The binder covers a face of β-strands and adjoining loops on a small secreted protein from Sordariomycetes fungi. On this surface, aromatic rings lie among small serine, threonine and glycine residues.

Target sequence: MKFTTSLFALAAATGAVAAPSTPLEAVSMMVATPMWTIESMQRTCDKPDTTCTWNFKINTGSGAATACKYVVKASKNASQANGGPVKCGTFTVTSGWSGQFGPDNGFTTLSVVSNKKQIVYPSYTDKQVSGGKVVKPDQKYAPASLP

The binder is a nanobody, whose framework supports the loops CDR1, CDR2 and CDR3.

Starting sequence: QVQLVESGGGLVQPGGSLRLSCAASGFTFATAPAYYMGWFRQAPGQGLEAVAAIFLGGGQTYYADSVKGRFTISRDNSKNTLYLQMNSLRAEDTAVYYCAAKPLWHGSLGDDYDYWGQGTLVTVSS

The predicted pose of the binder on its target:
Amino acid sequence: MKFTTSLFALAAATGAVAAPSTPLEAVSMMVATPMWTIESMQRTCDKPDTTCTWNFKINTGSGAATACKYVVKASKNASQANGGPVKCGTFTVTSGWSGQFGPDNGFTTLSVVSNKKQIVYPSYTDKQVSGGKVVKPDQKYAPASLP
Amino acid sequence: QVQLVESGGGLVQPGGSLRLSCAASGFTFATAPAYYMGWFRQAPGQGLEAVAAIFLGGGQTYYADSVKGRFTISRDNSKNTLYLQMNSLRAEDTAVYYCAAKPLWHGSLGDDYDYWGQGTLVTVSS
Repeated sequence: MKFTTSLFALAAATGAVAAPSTPLEAVSMMVATPMWTIESMQRTCDKPDTTCTWNFKINTGSGAATACKYVVKASKNASQANGGPVKCGTFTVTSGWSGQFGPDNGFTTLSVVSNKKQIVYPSYTDKQVSGGKVVKPDQKYAPASLP
Repeated sequence: QVQLVESGGGLVQPGGSLRLSCAASGFTFATAPAYYMGWFRQAPGQGLEAVAAIFLGGGQTYYADSVKGRFTISRDNSKNTLYLQMNSLRAEDTAVYYCAAKPLWHGSLGDDYDYWGQGTLVTVSS
């Protein structure tokens, strides 16, 4: 289970494409990438649906979690609008809404990018965040490196 | 270059089952977690309909209401292959089914999929 996942993360040594020379020690020390947790995700939209606020914390497993207040505004239907970029501490957040599965099955994908070019793409259905409820359990994501 | 090749379509009776496969090349599911992959279908004389999607990085899945509880999207990273298990098939499921892939870093986080397969025909008929 966990060993094979760690060895899959070793494929990230593909960054050696330009000059592939991976020392045995570096290879043996590569483990599964630490998961990021998006904590206490909550979306609250105003009554006219012109402003939706996403409140959450970004926990990379290193240091204190970063609180984020991410606001999406639109002249109408802000709950179905794309948003960002917005800075949350050292992170940059963007989002896109999809109605590809019909109006009752909308979902939002966020991008959360660190200043070290690590990224996760948290996603939440409209139903998960409806009524301003806090998403439980917290969702976890394996970060990827940006090129 | 990314290529997607569907297979597994065919003729099946109502109530039957089929499993569609989509073999991917040009990227590796295990090392490219920032993709949505999806199945779309087009019935004769109709527009393109999204059927199901999966996020490769987290495994979260999404379905159209018309297929919920009957269809299951999945993948096998060791075979670099996306699947659509279709159970309890109905005449209305008759369509050409397309596999599609969307790398999330190539643009907006919206609906546009960048890569498409050629399609595989599913016919549900007595």

All structures and outcomes here are computed predictions, untested by experiment. Numbering runs sequentially along each chain rather than following an antibody scheme, and residues belong to the binder unless marked as the target's.

## Design 1: position 36

The first design has arginine in place of Tyr36, a CDR1 residue that lies against target Phe107 and Thr109 and hydrogen-bonds to the latter. It ranks far better than the start and becomes the running best.

Arginine only grazes the target, but the binder shifts: Phe55 moves from target Tyr121 to target Phe107 and Thr109, and Pro33 meets target Ala142. The benefit probably comes from this reseating.

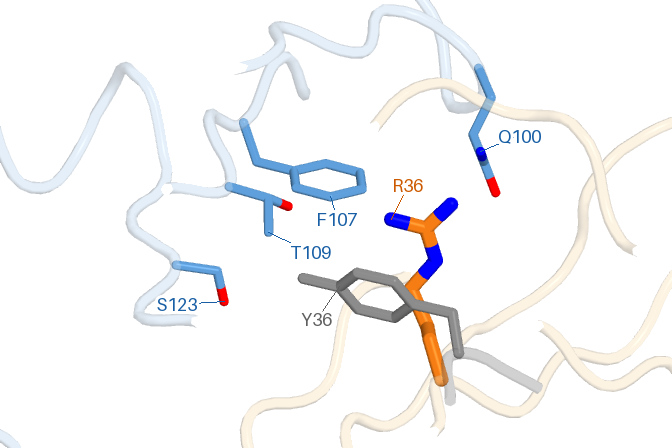
Arginine (orange) in place of Tyr36 (gray), with target Gln100, Phe107, Thr109 and Ser123 in blue. Throughout, dashed lines are the polar contacts of just the one model drawn; a bond that most other predictions lack is treated as absent in the text.

## Design 2: position 109

Lysine goes in place of Leu109 in CDR3, which rests on target Ser95, Thr109, Leu110 and Tyr121. The substitution is expected to hurt and is dropped. The pose shifts and lysine merely brushes target Asn82, perhaps because a charge is costly to bury where leucine sits.

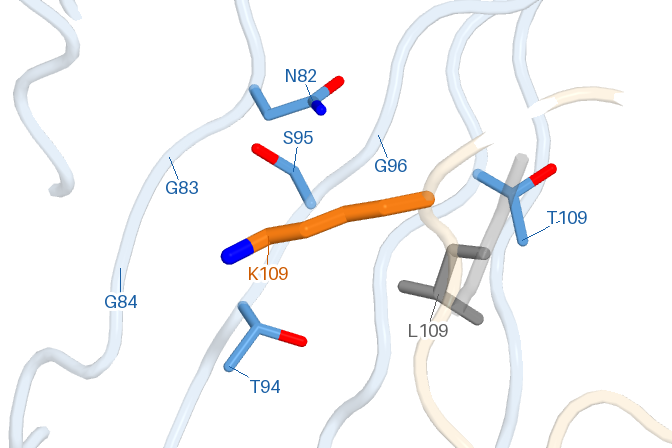
Lysine in place of Leu109, with target Asn82, Ser95 and Thr109.

## Design 3: position 57

Asparagine stands in place of Gly57, a CDR2 residue that skims target Lys140, Tyr141 and Ala142. The ranking is essentially unchanged, so glycine stays. Asparagine hydrogen-bonds to the backbone of target Ala142 while Pro33 loses contact there, possibly an even trade.

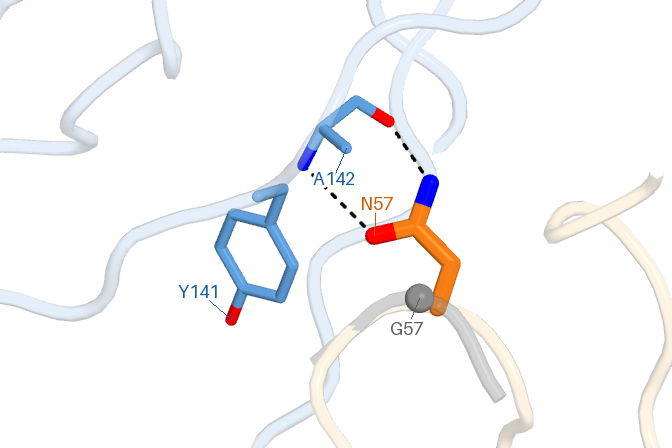
Asparagine in place of Gly57, with target Tyr141 and Ala142.

## Design 4: positions 34 and 105

This design combines aspartate in place of Ala34 in CDR1 with serine in place of Trp105 in CDR3. Alanine touches target Tyr121, to which the tryptophan's backbone hydrogen-bonds. The pair comes out ahead in the prediction and is carried forward.

Both interactions survive, Asp34 also reaches target Ala144, and the Leu104 backbone gains a hydrogen bond to target Tyr121. The loops may fit more closely, though neither substitution can be credited alone.

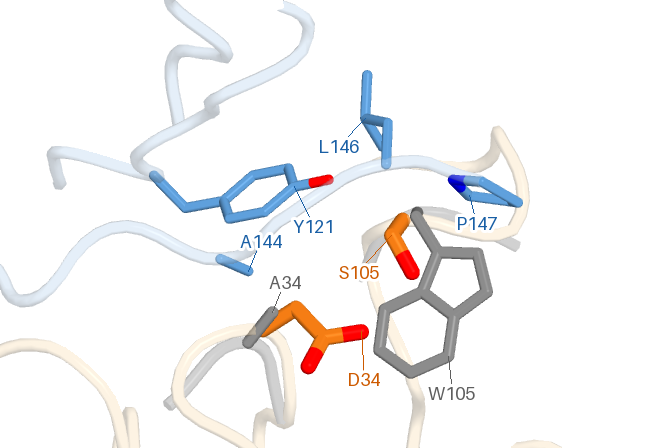
Aspartate in place of Ala34 and serine in place of Trp105, with target Tyr121 and Ala144.

## Design 5: positions 34 and 109

Isoleucine goes in place of Asp34, which contacts target Tyr121 and Ala144, and proline in place of Leu109, which spans target Ser95, Gly96, Thr109, Ser111 and Tyr121. The result is expected to be a weaker binder and is set aside. Isoleucine finds no lasting contact and proline covers less of the strands, so either could be responsible.

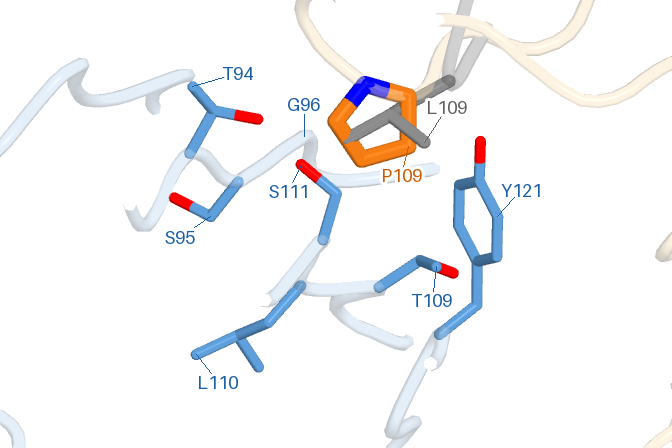
Proline in place of Leu109, with target Ser95, Thr109, Ser111 and Tyr121.

## Design 6: position 106

Next comes proline in place of His106, a CDR3 residue without a steady target partner. It is predicted to improve binding and joins the running best. Its ring lies against target Ser111 and Ile119, and its backbone hydrogen-bonds to target Thr94. Proline plausibly supplies a compact nonpolar surface while restraining the loop.

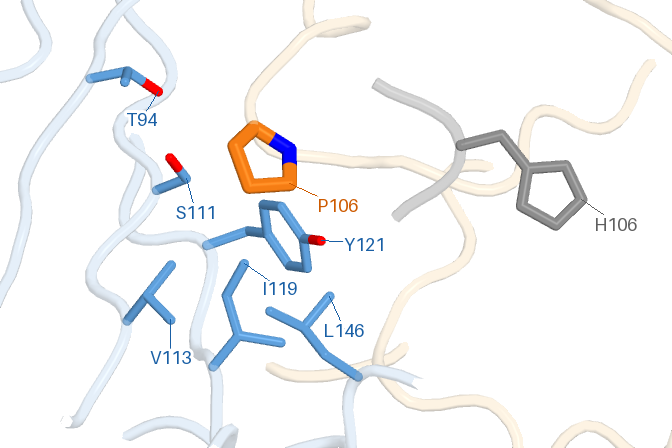
Proline in place of His106, with the old binder overlaid on the new pose beside target Thr94, Ser111 and Ile119.

## Design 7: positions 62 and 105

Histidine in place of Tyr62 accompanies glutamate in place of Ser105. The CDR2 tyrosine contacts target Phe101, Phe107 and Thr125 and hydrogen-bonds to target Ser123, while the serine grazes target Tyr121. The design ranks worse and is not kept.

In a shifted pose, histidine retains the phenylalanine contacts, but neither it nor Gln60 bonds to target Ser123. Glutamate remains peripheral. Losing tyrosine's reach and hydroxyl is a likely cause, although the pairing leaves this open.

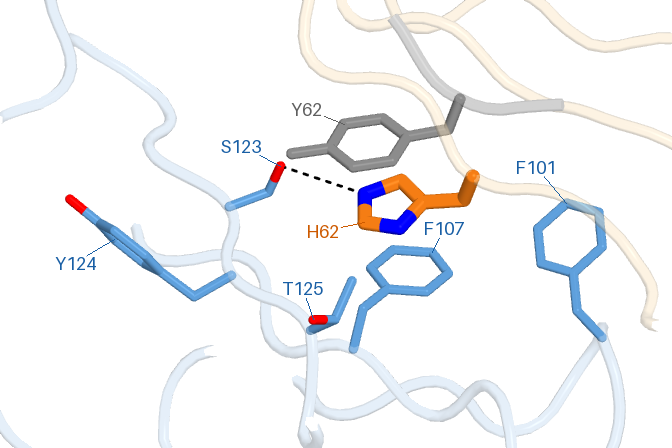
Histidine in place of Tyr62, with target Phe101, Phe107, Ser123 and Thr125.

## Design 8: position 109

Serine is tried in place of Leu109, which now sits against target Ser95, Thr109, Ser111 and Tyr121. It comes out behind in the prediction, and leucine stays. Serine contacts only target Gly96, and Pro106 loses its bond to target Thr94. The side chain seems too small to seat CDR3.

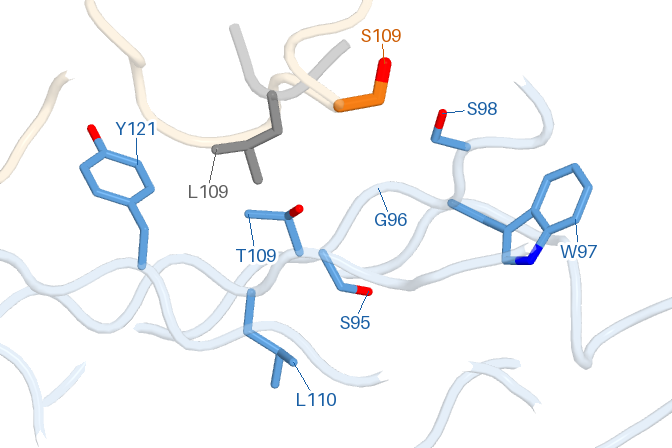
Serine in place of Leu109, with target Ser95, Gly96, Thr109 and Tyr121.

## Design 9: position 55

Here serine stands in place of Phe55 in CDR2, whose ring covers target Phe107, Thr109 and Ser123. This is predicted to impair binding and is discarded. Serine only skims target Ser123, and Gln60 loses its hydrogen bond there. New polar contacts elsewhere apparently cannot replace the ring's broad packing.

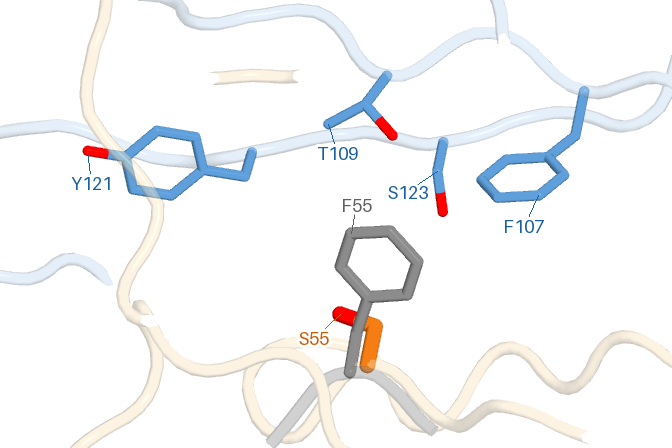
Serine in place of Phe55, with target Phe107, Thr109, Tyr121 and Ser123.

## Design 10: positions 30 and 109

Valine goes in place of Ala30, a CDR1 residue with no steady contact, and asparagine in place of Leu109, on the patch around target Thr109 and Tyr121. The combination ranks worse, leaving the running best unchanged.

Valine has no partner either. Asparagine moves to target Gly96, Trp97 and Ser98, hydrogen-bonding to the tryptophan's backbone. Vacating leucine's patch probably costs more than this bond returns.

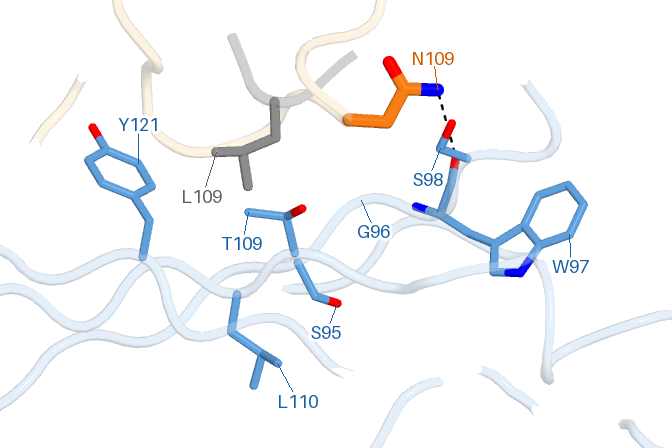
Asparagine in place of Leu109, with target Gly96, Trp97, Ser98 and Tyr121.

## Design 11: position 30

This design has leucine in place of Ala30, which does not engage the target. It ranks about level and is not adopted. Leucine makes no lasting contact either, suggesting that its extra bulk lies outside the interface.

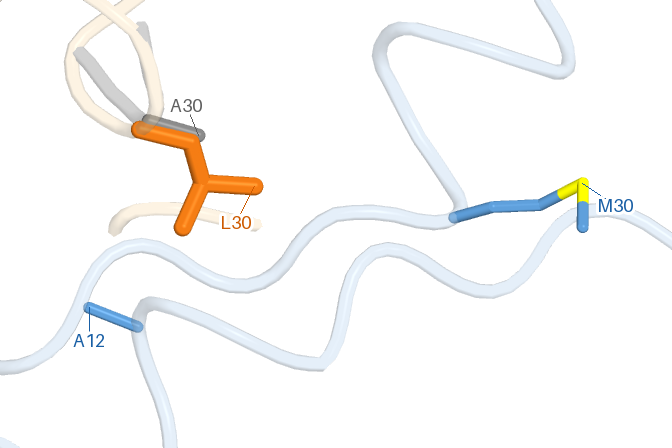
Leucine in place of Ala30, with target Ala12 and Met30.

## Design 12: positions 30 and 56

Arginine in place of Ala30 is paired with glutamate in place of Leu56 in CDR2. Neither original residue steadily touches the target. The design is expected to be a much weaker binder and is dropped.

Arginine brushes target Ala142, glutamate finds no partner, and Pro33 and Asp34 both leave target Ala144. The new charges may disturb the binder's loops, but their own contacts do not explain so large a fall.

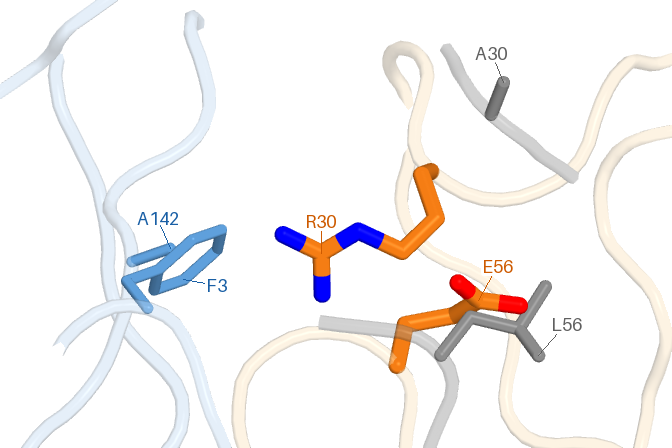
Arginine in place of Ala30 and glutamate in place of Leu56, with the old binder overlaid on the new pose and target Phe3 and Ala142 drawn.

## Design 13: positions 36 and 106

Leucine goes in place of Arg36, which lightly touches target Phe107 and Thr109, and aspartate in place of Pro106, which engages target Thr94, Ser111 and Ile119. The pair comes out far behind in the prediction, and neither is kept.

Both new residues lack steady contacts, the pose shifts, and Asp111 no longer rests against target Ser98 and Gln100. Aspartate seems ill suited to proline's partly nonpolar site, though removing arginine may matter too.

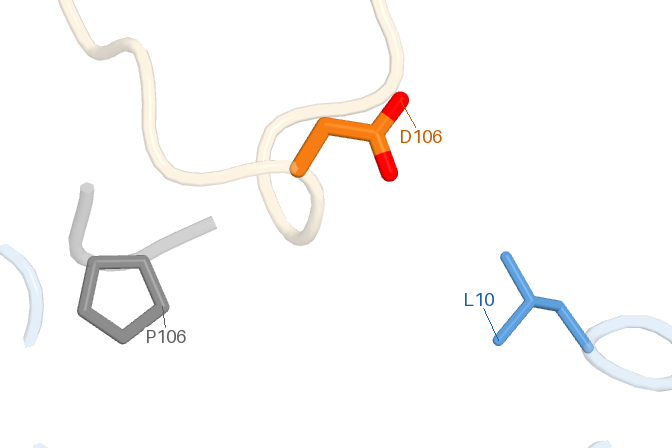
Aspartate in place of Pro106, with the old binder overlaid on the new pose and target Leu10 drawn.

## Design 14: positions 33 and 104

Valine in place of Pro33 comes with phenylalanine in place of Leu104. The CDR1 proline lies on target Ala142 and Ala144, and the CDR3 leucine on target Tyr121. Together the substitutions are expected to hurt greatly, so the running best stands.

Phenylalanine adds contact with target Thr109, but valine keeps only target Ala144, and Gly57 loses its backbone bond to target Ala142. A looser hold on this target loop may outweigh the added packing, whichever substitution causes it.

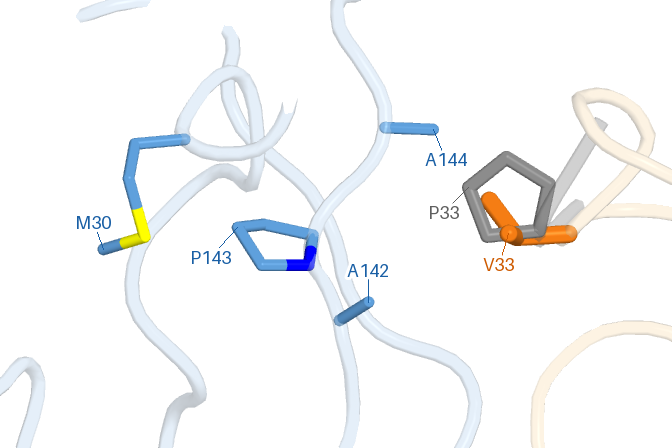
Valine in place of Pro33, with target Ala142, Pro143 and Ala144.

## Design 15: positions 55 and 60

Arginine stands in place of Phe55, which covers target Phe107, Thr109 and Ser123, and asparagine in place of Gln60, which hydrogen-bonds to target Tyr121 and Ser123 and leans on target Tyr141. The design ranks far worse and is set aside.

The pose shifts, arginine turns to target Tyr121, and the shorter asparagine scarcely reaches the surface. Lost aromatic packing and lost hydrogen bonds probably both contribute.

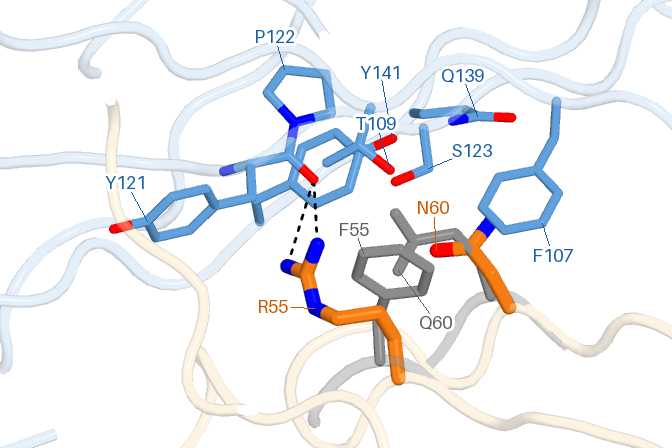
Arginine in place of Phe55 and asparagine in place of Gln60, with target Phe107, Tyr121, Ser123 and Tyr141.

## What the predictions favor

Design 6 is the best overall and ranks far better than the start. It carries Asp34, Arg36, Ser105 and Pro106.

Its sequence: QVQLVESGGGLVQPGGSLRLSCAASGFTFATAPDYRMGWFRQAPGQGLEAVAAIFLGGGQTYYADSVKGRFTISRDNSKNTLYLQMNSLRAEDTAVYYCAAKPLSPGSLGDDYDYWGQGTLVTVSS

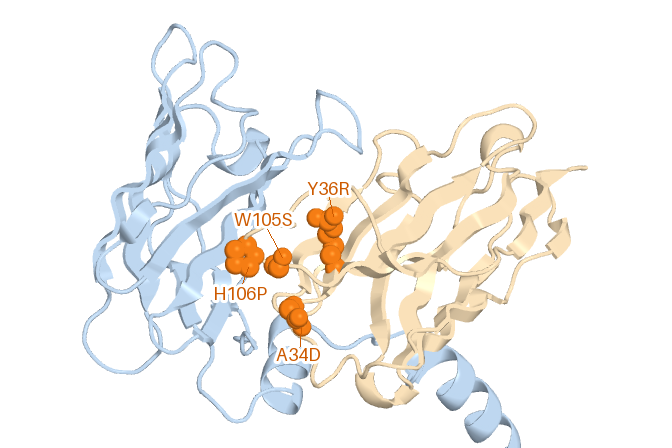
The whole final complex, with the target pale blue, the binder pale orange and side chains that differ from the start as orange spheres.

The predictions favor nonpolar cover across the target's strands. In CDR2, that means aromatic Phe55 and probably Tyr62 around target Phe107, with Tyr62 and Gln60 hydrogen-bonding to target Ser123. In CDR3, it means compact proline at 106 against target Ile119 and leucine at 109 against target Thr109 and Tyr121. Arginine is preferred to tyrosine at 36, apparently for the pose it allows.

At the edges, the modelled interface uses Pro33 and Asp34 against target Ala144, Asp111 against target Ser98, and framework Ala50 and Ala53 against target Phe101, although none is varied alone. Leucine at 30 and asparagine at 57 bring no predicted gain. The changes to avoid are polar or charged residues at 109, removal of the ring at 55, and combinations that loosen CDR1 from the target loop around Ala144, even when they add hydrogen bonds elsewhere.